User: The target is the NIF system FeS cluster assembly NifU C-terminal domain-containing protein from Candidatus Azambacteria: MTKDSKAKIRKVLNAIRPALALHAGDVELVDFEKKSGVVTLRLKGGCMACPFSPMTGKEIEKILKREAAEVKKVKIIN

The starting binder is a nanobody: QVQLQESGGGLVQPGGSLRLSCAASGTEGLSYVLGWYRQAPGKERELVASINDDNRATYAESVEGRFTISRDNVKNTLYLQMNSLKPEDTAMYYCRDFLKDSWGQGTQVTVSS

The two are predicted to dock like this:
Amino acid sequence: MTKDSKAKIRKVLNAIRPALALHAGDVELVDFEKKSGVVTLRLKGGCMACPFSPMTGKEIEKILKREAAEVKKVKIIN
Amino acid sequence: QVQLQESGGGLVQPGGSLRLSCAASGTEGLSYVLGWYRQAPGKERELVASINDDNRATYAESVEGRFTISRDNVKNTLYLQMNSLKPEDTAMYYCRDFLKDSWGQGTQVTVSS
């Protein structure tokens, strides 16, 4: 089911949290739809969307796709 | 599967500069997110800079404007350019590969007047 996929996604998110925290940022896994491969994340705090953040939504999507093959797209919500 | 080795530390006067290097060895290169940490005597280890594979960097407020992190993906090397050094920058500096959860052995930076 989706349990193993969510665990892989959470492992990647946990590994990048220290970089997000430099500007009081964080990330939460909201949902993963296995059929479509869509991951929904909530970005919190800091400069998550600013041009100097190393962990923009696109960067997180790139990492997740490489580490979890089931991931096809990442959506960011607030 | 990755071994990290820091170099470039040393003794420098306030206002001086040092460039730290972190070389990765093994068959896998540096991963997507890398960082430099430091630990001063009696303090907790803190992240001072991070960089992704698109060369976007983020810095702790205490070093912003003075330190520059960079990476060379061809040489599999992470760098930290430290300018305008202050005594409070004295610490053991470590590089880290966040996704592989790998650390180097550290290199000492001492800023003393």

Where do they meet?

Reply: Mainly on two helical stretches of the target, Lys11 to His23 and Glu59 to Glu67, plus its loop residues Pro54 and Met55. Numbering is sequential along each chain, with no antibody scheme. Every structure and outcome here is a computed prediction, not a lab measurement.

User: Is the binder variant Asp53Glu/Arg56Ile a gain, loss, or wash?

Reply: A predicted wash, so the start remains the current lead. In CDR2, Asp53 forms salt bridges with target Lys62 and Arg66, while Glu53 keeps only the latter. Position 56 grazes the target either way.

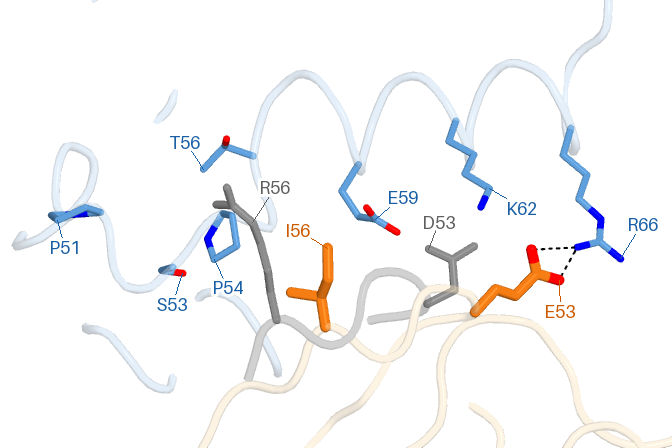
Asp53Glu/Arg56Ile near target Glu59, Lys62 and Arg66, with old side chains gray, new ones orange and target residues blue. In every panel, a dashed line is a polar contact in that particular model; the description keeps to bonds found in a majority of the models.

User: Would Arg56Leu/Leu99Arg outcompete the current lead?

Reply: No, it is predicted to lose, and has no reliable pose. Leu99 in CDR3 rests against target Val12 and Ala15, a nonpolar patch that probably suits arginine poorly, though either swap could be responsible.

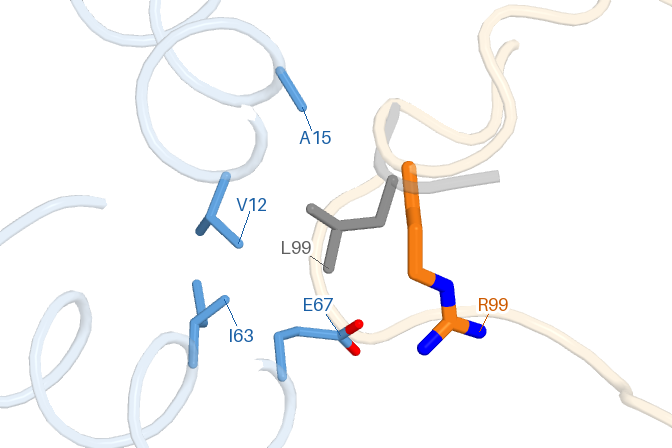
Leu99Arg overlaid on the earlier pose, near target Val12 and Ala15.

User: Could Asn52Thr give a tighter hold?

Reply: No, the modelled hold stays similar. Asn52 only brushes target Pro54, Met55 and Glu59, and threonine brushes just Met55, so little changes.

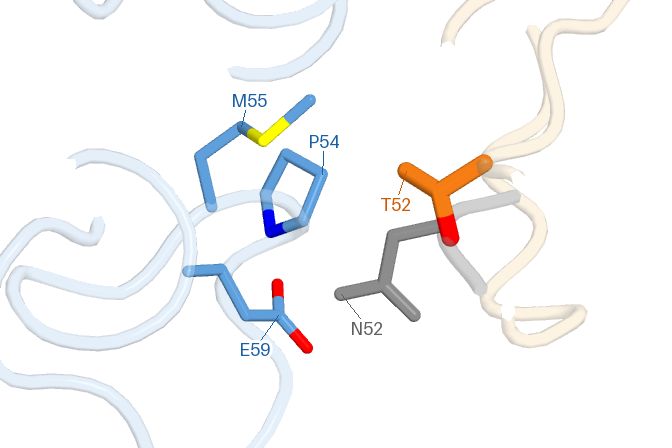
Asn52Thr near target Pro54, Met55 and Glu59.

User: Does Arg96Lys/Phe98Lys enhance affinity?

Reply: No, predicted affinity is diminished, and the placement becomes uncertain. Arg96 hardly reaches target Pro18, but Phe98 lies against target Ala15 and Pro18, where a charge may be unwelcome.

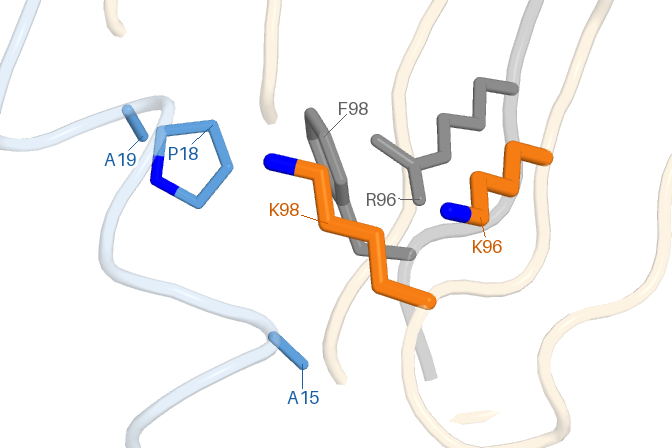
Arg96Lys/Phe98Lys near target Ala15, Pro18 and Ala19.

User: Does Tyr32Asn/Asp54Tyr/Tyr59His/Phe98Lys make a stronger partner?

Reply: No, a weaker one is predicted, without a dependable pose. It replaces Tyr32, which meets target Ile63 and Arg66, removes Asp54's salt bridge to target Lys62, and again puts lysine at 98. These effects cannot be separated.

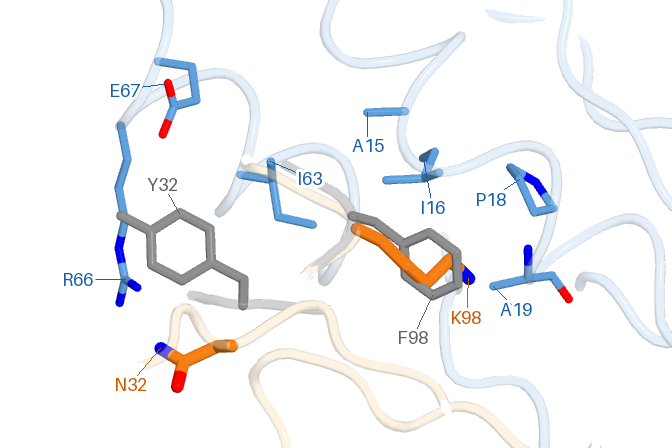
Tyr32Asn/Phe98Lys overlaid on the earlier pose, near target Ala15, Pro18, Ile63 and Arg66.

User: Quick check on Phe98Gln: gain, loss, or wash?

Reply: A predicted gain, making it the current lead. Glutamine gives up the ring's contact with target Pro18, but stays against target Ala15 and hydrogen-bonds to its backbone. That bond, from an uncharged amide, plausibly explains the gain.

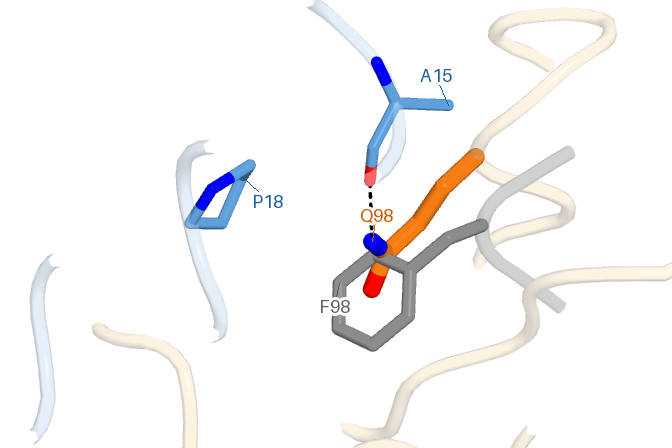
Phe98Gln near target Ala15 and Pro18.

User: Would Asp54Gln/Thr58Met outcompete that lead?

Reply: Plausibly not; they are modelled as evenly matched, so the lead stays. Gln54 touches target Glu59 and Lys62, shedding both repulsion from the first and a salt bridge to the second. Met58 trades a hydrogen bond to target His23 for contact with target Pro54. The exchanges may cancel.

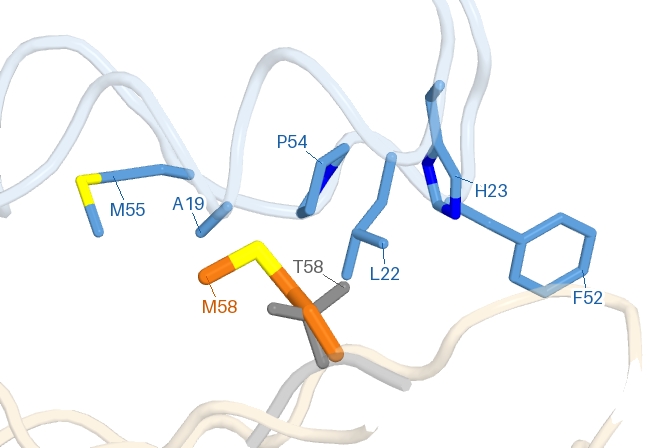
Thr58Met near target Ala19, His23 and Pro54.

User: Could Thr58Ser/Arg96Ser tighten the hold?

Reply: No, a looser hold is predicted. Ser58 keeps the bond to target His23 but shifts from target Ala19 to Pro54, while Ser96 makes no lasting contact. Binder Gln98 loses its backbone bond, perhaps outweighing new contacts with target Pro51, Ser53 and Met55.

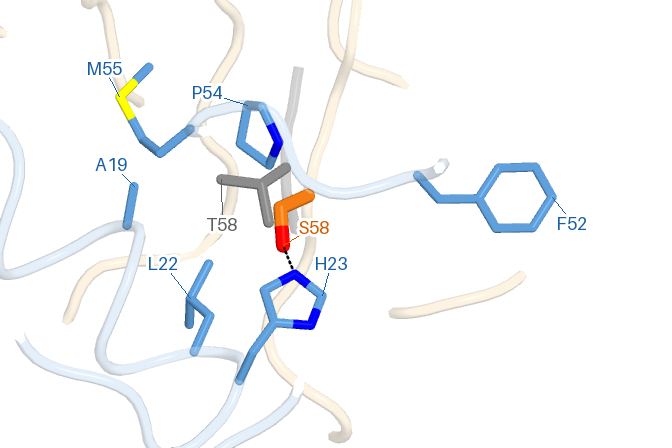
Thr58Ser near target Ala19, His23 and Pro54.

User: Does Arg56Asp/Ala57Val show enhanced affinity?

Reply: No, computed affinity falls. Arg56 skims target Pro54, whereas Asp56 sits near target Glu59, suggesting repulsion between the acids. Neither residue at 57 steadily engages the target.

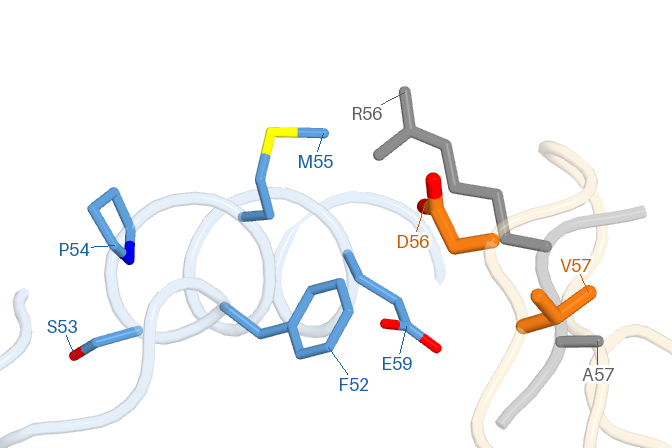
Arg56Asp/Ala57Val near target Pro54 and Glu59.

User: Is Asp53Arg/Asp54Leu/Arg56Gln/Tyr59Arg a stronger partner?

Reply: No, a far weaker one in the prediction, with no trustworthy pose. Both binder aspartates that pair with target Arg66 and Lys62 disappear, but no single swap among the four can take the blame.

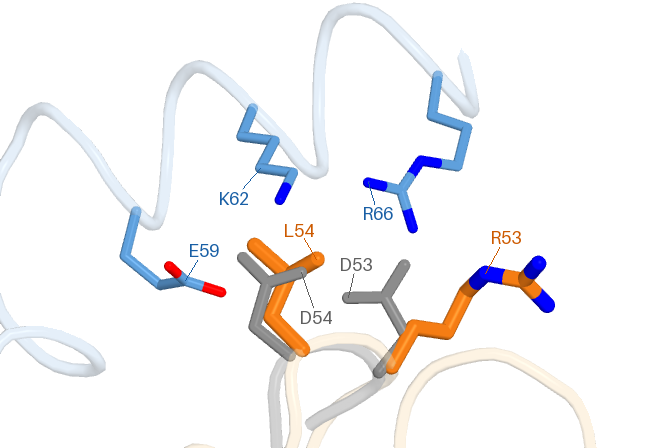
Asp53Arg/Asp54Leu overlaid on the earlier pose, near target Glu59, Lys62 and Arg66.

User: Tyr32Ser/Arg56Gly: gain, loss, or wash?

Reply: A predicted gain, and both swaps carry forward. In CDR1, Tyr32 leans on target Arg66 and Glu67; Ser32 hydrogen-bonds to that arginine and touches target Ile63. Gly56 makes no stable contact, and binder Val33 now reaches target Ile16. Less bulk may permit a closer approach.

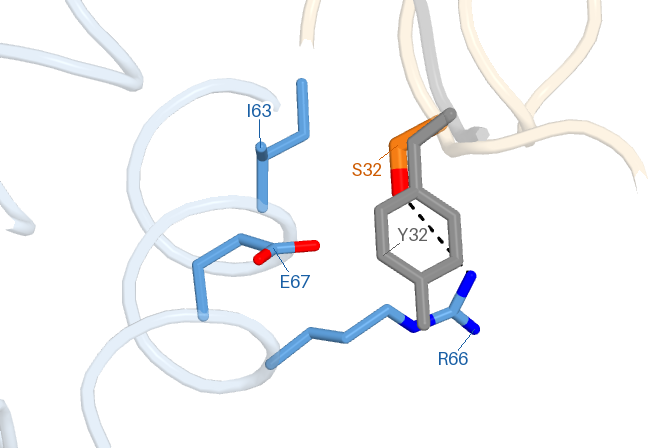
Tyr32Ser near target Ile63, Arg66 and Glu67.

User: Would Ala57Gly/Leu99Ser outcompete the current lead?

Reply: No, it is expected to lose heavily, and cannot be placed reliably. Ala57 only grazes target Pro54, but Leu99 covers target Val12, Ala15 and Glu67. Small, polar serine probably cannot replace that packing, though glycine may also loosen CDR2.

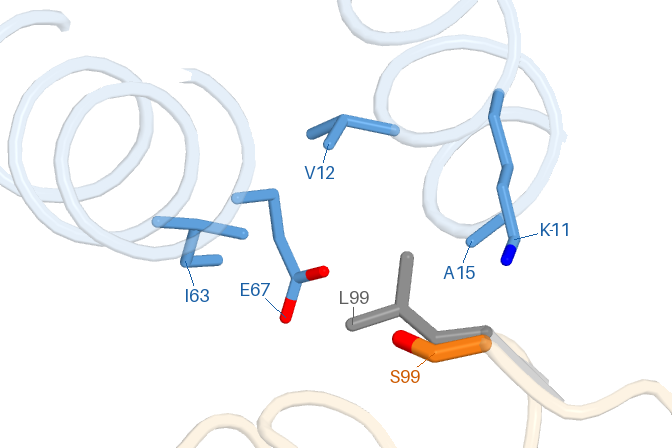
Leu99Ser overlaid on the earlier pose, near target Val12, Ala15 and Glu67.

User: Could Asn52Thr/Gly56Val give a tighter hold?

Reply: Yes, the modelled hold tightens, and this becomes the current lead. Thr52 keeps asparagine's hydrogen bond to target Glu59 and adds contact with target Ile63. Val56, unlike glycine, nestles against that glutamate, although binder Ser32 loses its bond to target Arg66. Asn52Thr alone makes no clear difference earlier, so valine or the changed surroundings may matter.

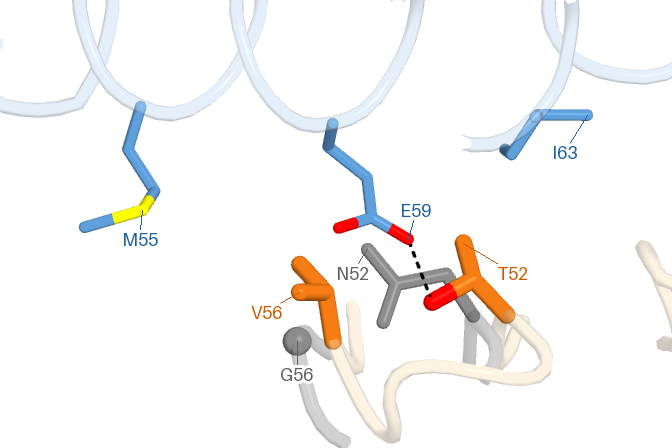
Asn52Thr/Gly56Val near target Met55, Glu59 and Ile63.

User: Does Ser32Phe/Asp54Tyr enhance affinity?

Reply: No, predicted affinity drops. Phe32 adds contact with target Val12 and Ile63 but loses serine's bond to target Glu67. Tyr54 trades the salt bridge to target Lys62 for packing and a hydrogen bond to target Arg66. Binder Val33 loses packing and Thr52 its hydrogen bond, so the rings may displace their neighbours.

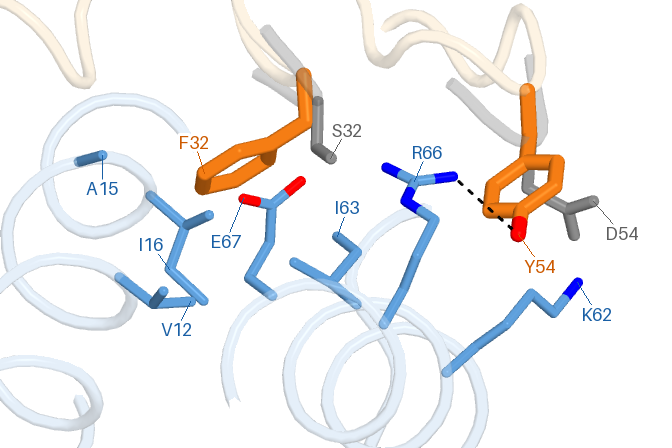
Ser32Phe/Asp54Tyr near target Val12, Lys62, Ile63, Arg66 and Glu67.

User: Does Val56Gly/Thr58Ala/Gln98Phe/Leu99Ile give the target a stronger partner?

Reply: No, a much weaker one is predicted. Gly56 barely reaches target Glu59, Ala58 loses target Ala19, Phe98 lacks the backbone bond, and Ile99 keeps only target Glu67. Together these losses probably outweigh the packing gained elsewhere.

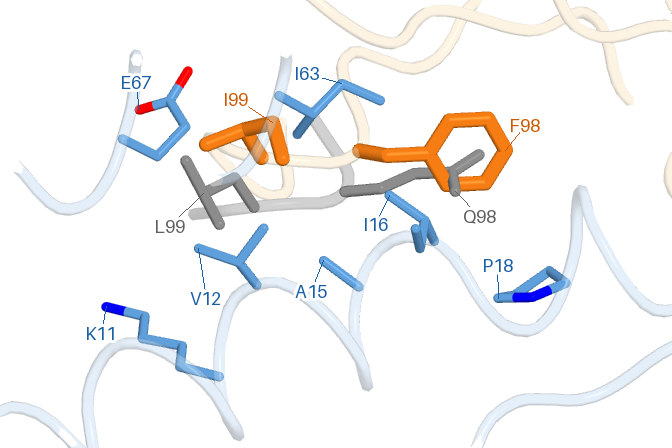
Gln98Phe/Leu99Ile near target Val12, Ala15, Pro18 and Glu67.

User: And Asp53Arg/Asp54Ser/Thr58Met/Leu99Ile: gain, loss, or wash?

Reply: A predicted gain, so all four carry forward. Met58 exchanges target Leu22 for Met55. Ile99 leaves target Lys11 and Val12 but keeps Ala15 and Glu67, while binder Ser32 gains packing with target Ile63 and a backbone hydrogen bond to target Glu67. Ser54 removes repulsion with target Glu59. Yet both salt bridges vanish and Arg53 lies against the like-charged target Arg66, so the contacts only partly explain the result.

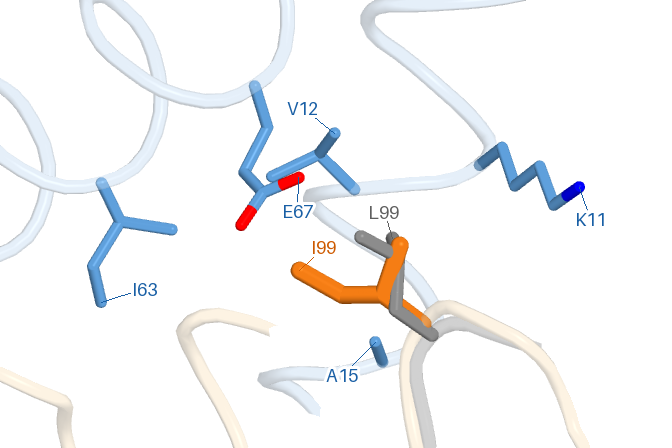
Leu99Ile near target Lys11, Val12, Ala15 and Glu67.

User: Would Ser31Asn/Ile99Leu outcompete the current lead?

Reply: No, it is predicted to lose. Position 31 skims target Glu67 either way. Leu99 regains target Val12, but binder Ser32 loses its packing with target Ile63 and backbone bond to target Glu67, which may matter more.

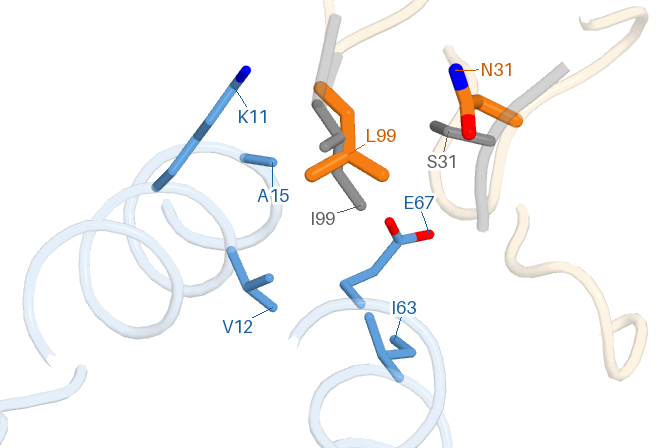
Ser31Asn/Ile99Leu near target Val12, Ile63 and Glu67.

User: Which design is best overall?

Reply: The one carrying Tyr32Ser/Asn52Thr/Asp53Arg/Asp54Ser/Arg56Val/Thr58Met/Phe98Gln/Leu99Ile, predicted to bind far better than the start, with a confidently modelled interface: QVQLQESGGGLVQPGGSLRLSCAASGTEGLSSVLGWYRQAPGKERELVASITRSNVAMYAESVEGRFTISRDNVKNTLYLQMNSLKPEDTAMYYCRDQIKDSWGQGTQVTVSS

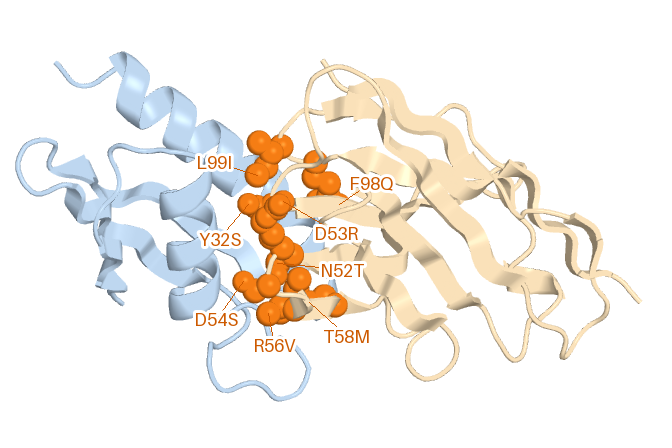
The final complex, target pale blue and binder pale orange, with changed side chains as orange spheres.

User: What does this target want from a binder?

Reply: The predictions favor mostly uncharged packing, secured by hydrogen bonds. In CDR3, that means Gln98 bonding to the backbone of target Ala15, the only gain traced to one swap, and a branched hydrophobic residue at 99. In CDR1, they favor small, polar Ser32 against target Ile63 and Glu67, with Val33 alongside. In CDR2, they favor compact Thr52 and Val56 around target Glu59, and Met58 against target Ala19 and Met55. Framework Leu47 covers target Pro18 and Leu22. The salt bridges from binder positions 53 and 54 appear dispensable in some combinations.

The warnings all come from combined swaps, but the predictions disfavor lysine at binder position 98, arginine or serine at 99, an acid at 56, and aromatic rings at 32 and 54 together.